# Recognition of a bacterial ribonuclease H by a nanobody

A protein surface that mixes backbone groups, hydrophobic side chains and charges of both signs poses an awkward chemical problem. A binder must cover the nonpolar patches while compensating the polar groups for any water it displaces. The site studied here, a stretch of strand flanked by helices on a bacterial ribonuclease H, was such a surface, and the binder was a nanobody of 114 residues. All structures and binding changes described here were calculated, and experiments would be needed to confirm them.

Target sequence: MEPGSFVIYSDGSALRNPGPAGCGWVVLSSGKVVYEGFESIGHATNQVAEILAAAHGLNNLPANSSIDVHTDSLYVVQTMKGAFKKKANIEHWVFLDEAVRRHASVRFHHVKGHAGHDMNERADVLANKGSELSRKRLAAGS

Starting nanobody: QVQLVESGGGLVQVGGSLRLSCVVSGSIFRFYNVGWYRQAPGKRREMVADISYGGYTDYAGSVKGRFTISRDNAKKTSYLQMNNVKPEDTGVYYCRLGYYPPYWGQGTQVTVSS

Predicted starting complex, target first:
Amino acid sequence: MEPGSFVIYSDGSALRNPGPAGCGWVVLSSGKVVYEGFESIGHATNQVAEILAAAHGLNNLPANSSIDVHTDSLYVVQTMKGAFKKKANIEHWVFLDEAVRRHASVRFHHVKGHAGHDMNERADVLANKGSELSRKRLAAGS
Amino acid sequence: QVQLVESGGGLVQVGGSLRLSCVVSGSIFRFYNVGWYRQAPGKRREMVADISYGGYTDYAGSVKGRFTISRDNAKKTSYLQMNNVKPEDTGVYYCRLGYYPPYWGQGTQVTVSS
Repeated sequence: MEPGSFVIYSDGSALRNPGPAGCGWVVLSSGKVVYEGFESIGHATNQVAEILAAAHGLNNLPANSSIDVHTDSLYVVQTMKGAFKKKANIEHWVFLDEAVRRHASVRFHHVKGHAGHDMNERADVLANKGSELSRKRLAAGS
Repeated sequence: QVQLVESGGGLVQVGGSLRLSCVVSGSIFRFYNVGWYRQAPGKRREMVADISYGGYTDYAGSVKGRFTISRDNAKKTSYLQMNNVKPEDTGVYYCRLGYYPPYWGQGTQVTVSS
């Protein structure tokens, strides 16, 4: 996949806070879904799941792209815009910052509108696949 | 952008040991799960071992107690220590990064001889 302009909808899921958690993301190009994914992240908080969902979404795209990331996490949006300080989850923020630096530009937006909520719901389904996998792996043993 | 390179394969005698490595290039590794899979000719690729980014491991029943998966986040590397190898362990070994979608390496051949 060549560098380009992409829109990501990312969502994190934790079955408890903290608890079995996962990440989901949906990628659009020219208004069409071109890619989607999910990841199991084990035992984590909702906040960690949201950070990692955005980071995984960015890391699964070719470097030097121009990307708009949509999430319903005000924590992620406001922190990445500089309104909130990175006082907790430092290692996770470093990972997201590194993911952002791979690209030509990355902007963060809070999810809005019917189409935005539909895509966020799709990302949520994927995140729940990740958290369910985490639940099964943690239950089977560590 | 992301490349996985397996190494350490080769010829090993029954009952012997071999250590496989999977090095991940690029900036990603830390919060990804790693798996090792194998494929014998004419068979499906099967899971051998898996390690989460937090260190939790899981093994196929056929290798439990003989193989150990590990990871070194600083080196962006996963290892598969193969002990007491058997003829049925022969195949191409692949590492996998992430769950869906996975990144795959090109594989390394392990041949167990009697």

Residues are numbered sequentially along each chain, not by an antibody numbering scheme. In the starting model, the nanobody's CDR1 loop lay against helical target residues, including H56, E91 and F95. CDR2 reached the target's I41 and L138, while CDR3 followed the strand from Y35 to E39. Each design made one substitution in the baseline, meaning the best nanobody up to that point, and was compared with it.

## Y53L

With Y53L in CDR2, computed binding went down sharply. The tyrosine had rested against the target's I41 and formed a hydrogen bond to its backbone. Leucine is hydrophobic but has neither a flat ring nor a hydroxyl group, and either omission may have mattered. The variant could not be placed reliably on the target, so its contacts were unknown. The baseline kept Y53.

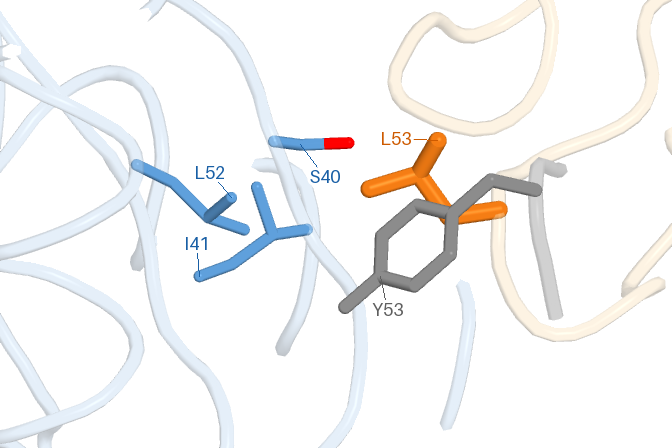
Y53L near target residues S40, I41 and L52, with the old side chain in gray, the new one in orange and the target's residues in blue. These views use one predicted model apiece and draw its polar contacts as dashes; the discussion ignores those that don't recur across predictions.

## F31I

Computed binding fell steeply with F31I in CDR1. The phenylalanine had nestled among the target's L52, E91, H92 and F95, while its backbone was hydrogen bonded to H56. No trustworthy model of the isoleucine complex emerged. A shorter side chain that branches next to the backbone probably could not fill the space occupied by the ring, and F31 stayed.

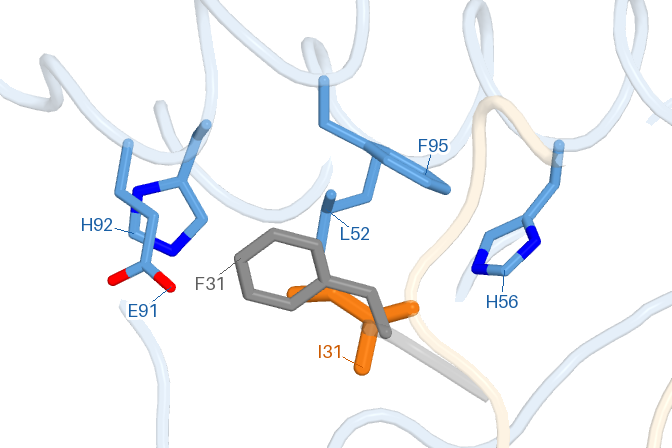
F31I, with the variant laid onto the earlier pose, among target residues L52, H56, E91, H92 and F95.

## Y99D

The CDR3 substitution Y99D sent computed binding up. Tyrosine had touched the target's F38 and L133 and made a backbone hydrogen bond to E39. Aspartate preserved these contacts, added hydrogen bonds to the side chain and backbone of the target's S40, and formed a salt bridge with R137. The new polar interactions apparently outweighed any repulsion from the nearby acid E39.

In CDR1, the binder's N33 gained hydrogen bonds to the target's E39 and S40, and Y32 gained one to N60 while losing touch with F95. This design became the baseline.

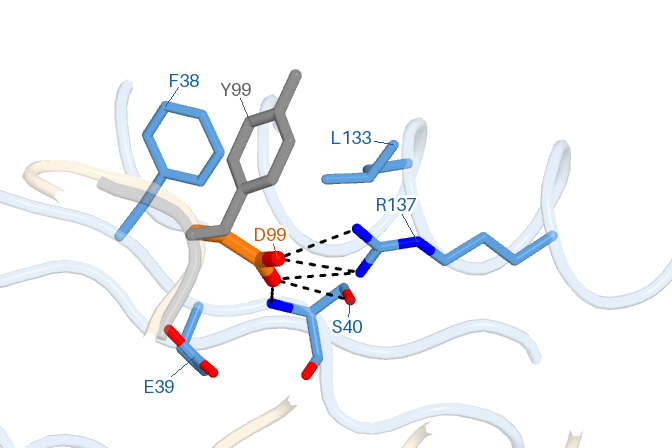
Y99D beside target residues F38, E39, S40, L133 and R137.

## D99Q

D99Q left computed binding essentially level. Glutamine kept the contacts with the target's F38, E39 and L133. It lacked the hydrogen bonds to S40, but it also removed the charge beside E39, and it reached R137 with a hydrogen bond in place of the salt bridge. A negative charge therefore seemed dispensable when a neutral group could engage the arginine. With no clear gain, D99 remained.

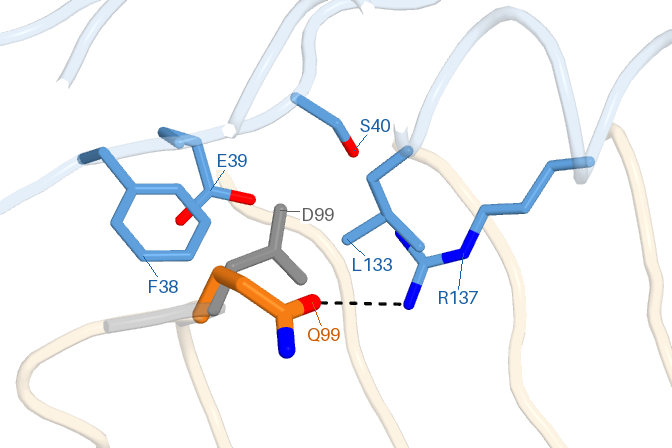
D99Q with target residues F38, E39, S40, L133 and R137.

## F31N

A large drop in computed binding followed F31N in CDR1. Asparagine retained the backbone hydrogen bond to the target's H56 and the contact with F95, but lost L52, E91 and H92. The binder's neighboring R30 also switched its salt bridge from the target's E91 to E98. Since both a polar and an aliphatic replacement had fared badly, the broad aromatic ring was the likely requirement, and it was retained.

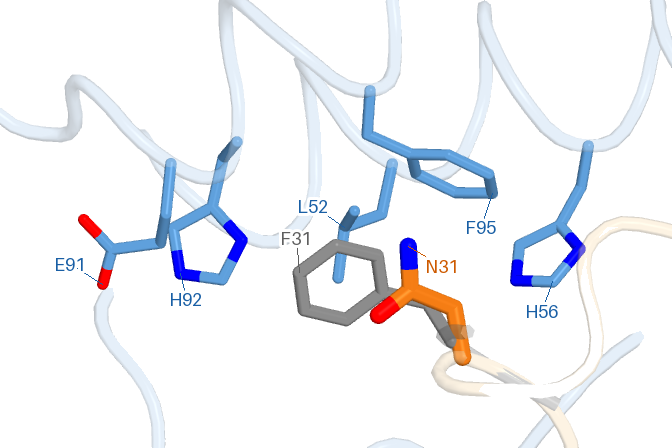
F31N among target residues L52, H56, E91, H92 and F95.

## D99N

D99N in CDR3 brought computed binding far down. Asparagine has nearly the shape of aspartate but cannot form its salt bridge with the target's R137. Loss of charge alone was an insufficient explanation, because glutamine had been tolerated. The shorter amide may have been unable to reach the arginine, although the modelled complex was too uncertain to show this. The baseline was unchanged.

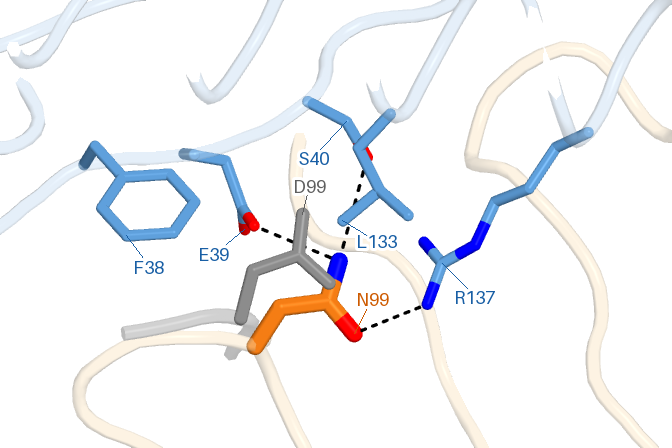
D99N near target residues F38, E39, S40, L133 and R137.

## D99R

Reversing the charge with D99R lowered computed binding greatly. Arginine formed a salt bridge with the target's E39, but placed its positive charge near R137 and lost the hydrogen bonds to S40. The binder's N33 also lost hydrogen bonds to E39 and S40. Pairing with the acid appeared to be poor compensation for facing the arginine and disturbing this network, and aspartate was kept.

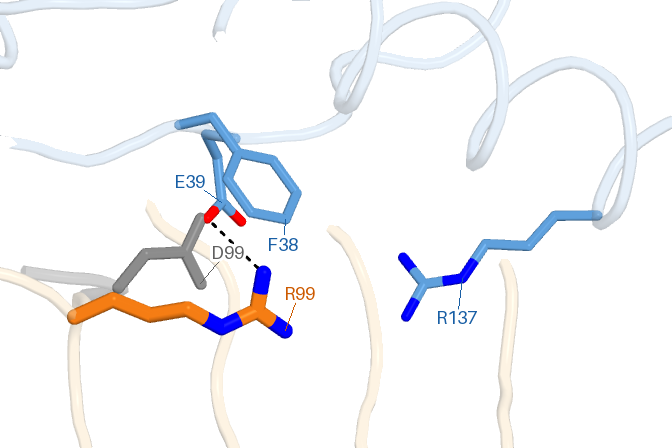
D99R, with the old binder laid onto the new pose, beside target residues F38, E39 and R137.

## R96Q

Computed binding hardly moved with R96Q, at the base of CDR3. The binder's arginine had been close to the target's R137, a potentially repulsive pairing, whereas glutamine made no consistent contact with the target. The repulsion was presumably weak, perhaps because water screened it. The substitution was not carried forward.

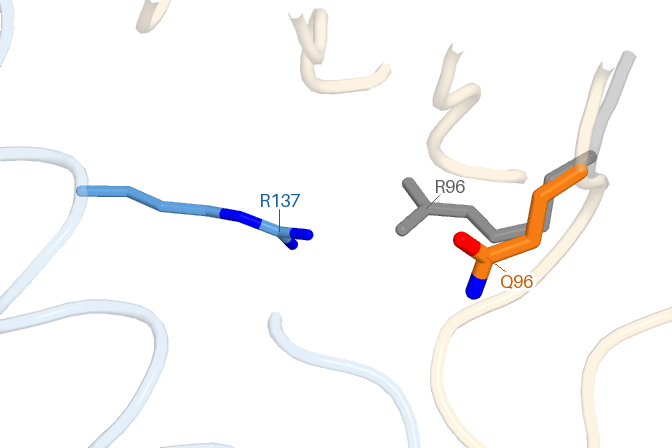
R96Q and the target's R137.

## Y32F

Removing a hydroxyl group from CDR1 with Y32F raised computed binding. Tyrosine had lain against the target's H56 and formed hydrogen bonds to H56 and N60. Phenylalanine gave up those bonds, stayed against H56 and added contact with N59. One plausible reading was that the hydrogen bonds had not repaid the cost of taking the hydroxyl out of water, and that the bare ring settled better against the helix. F32 joined D99 in the baseline.

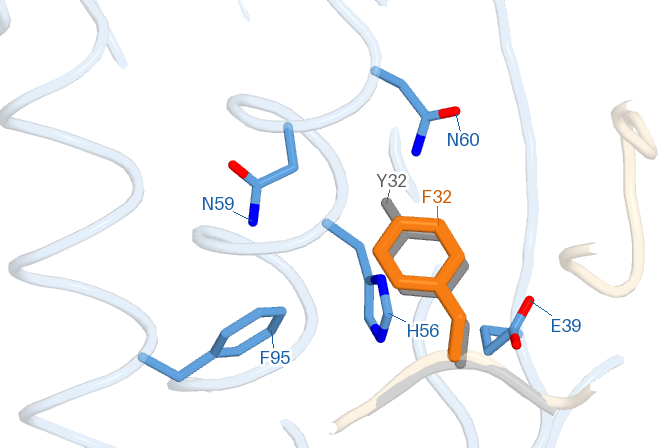
Y32F with target residues E39, H56, N59, N60 and F95.

## Y56S

Y56S in CDR2 drove computed binding down by a wide margin. The tyrosine had leaned on the target's L138, but serine had no lasting contact with the target. It was probably too short to reach the helix, leaving a hydrophobic patch uncovered. Y56 stayed in place.

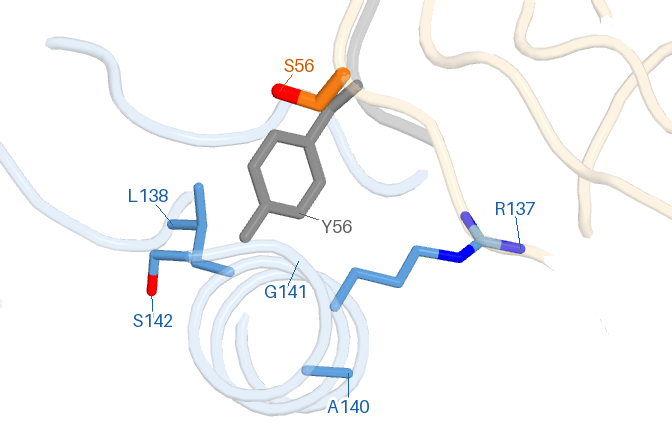
Y56S near target residues R137, L138, A140, G141 and S142.

## G54F

Computed binding went up with G54F in CDR2. Glycine had made no persistent contact, whereas the new ring spanned the target's I41 and G42 on the strand and R137 and L138 on the adjacent helix. The binder's D50 lost its salt bridge with R137, but covering this additional surface seemed to more than compensate. The baseline now carried F32, F54 and D99.

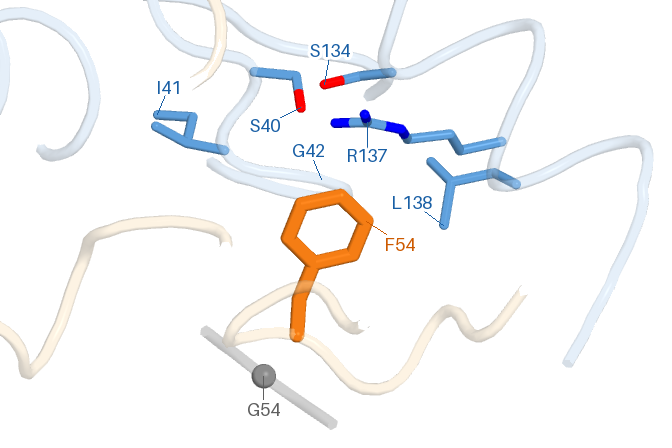
G54F among target residues S40, I41, G42, S134, R137 and L138.

## P101I

With P101I in CDR3, computed binding went down. Proline had touched the target's Y35, while isoleucine met E36 instead. The binder's Y100 lost its backbone-to-backbone hydrogen bond with the target's F38, D99 lost contact with F38, and Y103 moved its hydrogen bond from the target's N60 to the backbone of N59. Proline restricts backbone rotation and may have held the loop in register with the strand. It was retained.

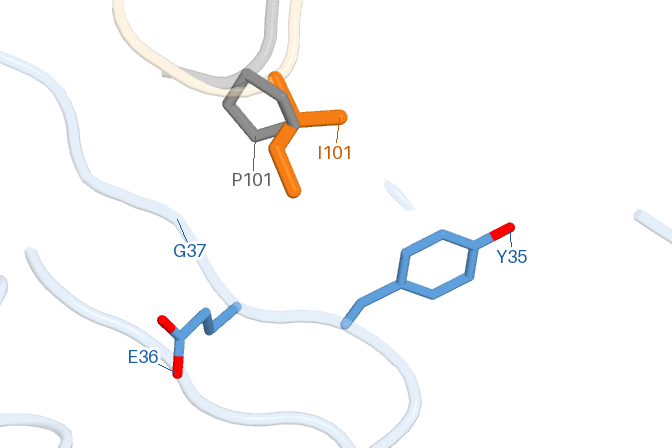
P101I beside target residues Y35, E36 and G37.

## Y56L

Y56L in CDR2 made little difference to computed binding. In this baseline the tyrosine rested against the target's R137. Leucine touched both R137 and L138, while the binder's F54 lost contact with them, so coverage of the helix appeared to pass from one side chain to another. An aromatic ring did not seem necessary at position 56, but the substitution offered no advantage and was not adopted.

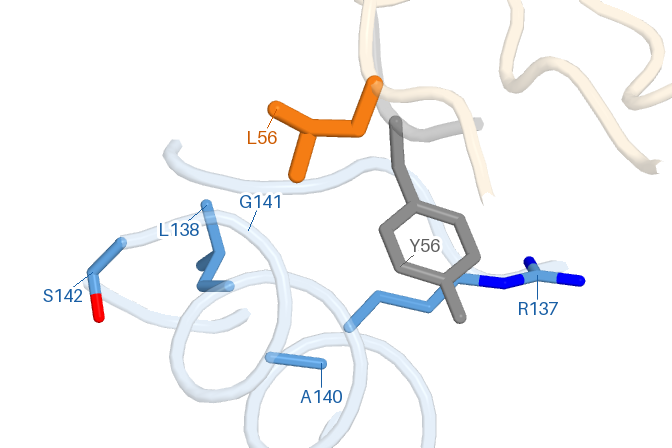
Y56L with target residues R137, L138, A140, G141 and S142.

## F54I

Computed binding dropped heavily after F54I in CDR2. Isoleucine only grazed the target's I41, G42 and H43, and no longer reached R137 or L138. The binder's F32 also lost a contact with the target's F95. Hydrophobicity alone was apparently inadequate, and the length and flat face of phenylalanine probably allowed it to bridge strand and helix. F54 remained.

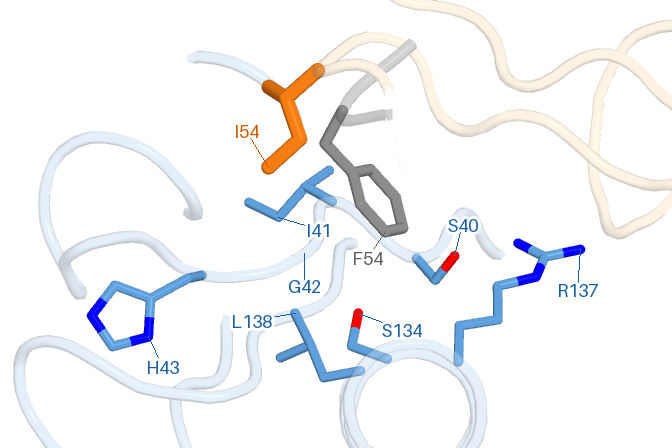
F54I among target residues S40, I41, G42, H43, S134, R137 and L138.

## Y56R

Y56R in CDR2 held computed binding roughly steady. Arginine exchanged the tyrosine's contact with the target's R137 for contacts with L138 and G141, including a hydrogen bond to the L138 backbone. Tyrosine, leucine and arginine all reached this helix, while serine, tried in an earlier baseline, had not. Reach thus seemed more important than a particular chemistry. The baseline kept its tyrosine.

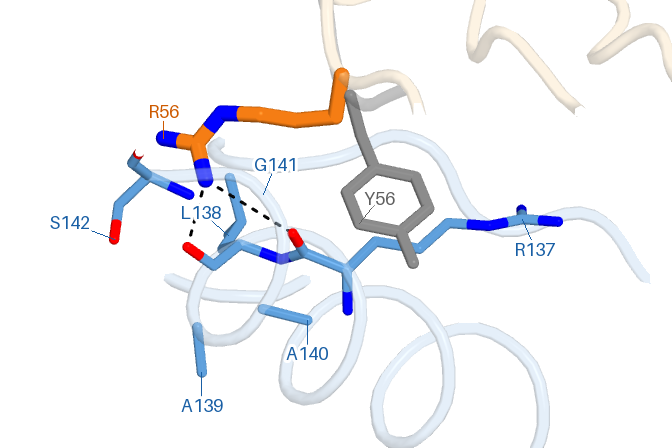
Y56R near target residues R137, L138, A139, A140, G141 and S142.

## D99N revisited

Repeated in the current baseline, D99N sent computed binding steeply down. This time the contacts could be examined. Asparagine still touched the target's F38 and E39 and formed hydrogen bonds to E39 and the S40 backbone, but it lost L133, the S40 side chain and R137. The binder's F54 also lost contact with R137.

Aspartate and glutamine, the best performers here, had both bonded to that arginine, which suggested that this link mattered. The contacts did not fully explain the size of the fall, since the original tyrosine had also lacked the link. D99 was kept.

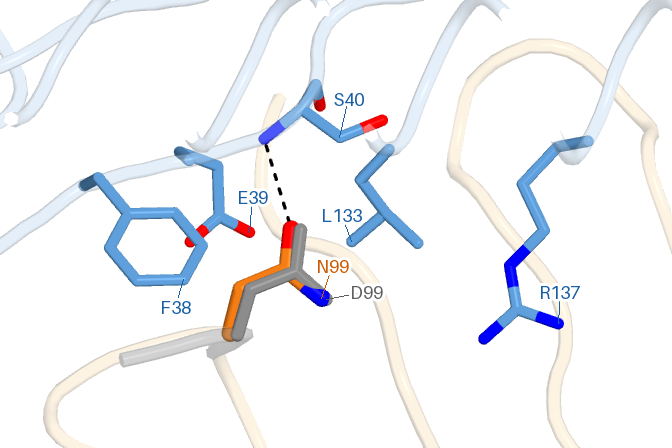
D99N beside target residues F38, E39, S40, L133 and R137.

## The resulting nanobody

The best design overall combined Y32F, G54F and Y99D. Its computed binding was far above that of the starting nanobody, and its interface was predicted with confidence.

Final sequence: QVQLVESGGGLVQVGGSLRLSCVVSGSIFRFFNVGWYRQAPGKRREMVADISYFGYTDYAGSVKGRFTISRDNAKKTSYLQMNNVKPEDTGVYYCRLGDYPPYWGQGTQVTVSS

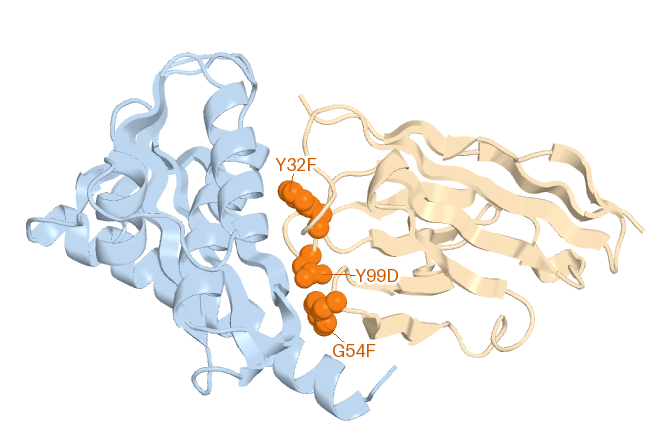
The whole final complex, with the target in pale blue, the binder in pale orange and the side chains that differ from the start as orange spheres.

## What the predictions favored at this site

The predictions favored aromatic side chains in CDR1 and CDR2. The binder's F31 filled the space among the target's L52, H92 and F95, and phenylalanine was preferred to tyrosine at position 32, beside the target's H56 and N59. The binder's Y53 met the target's I41, and F54 bridged from there to R137 and L138. Binder position 56 appeared to need only a side chain long enough to reach that helix.

In CDR3, they favored aspartate or glutamine at position 99, each able to bond with the target's R137, and proline at 101, which seemed to keep Y100 paired with the strand. The binder's R30, N33 and Y103 supplied further polar contacts, but these residues and Y100 were never substituted, so their importance remained untested.

The choices to avoid, according to the predictions, were aliphatic replacements for the rings at 31, 53 and 54, asparagine at 31, serine at 56, asparagine or arginine at 99, and isoleucine at 101.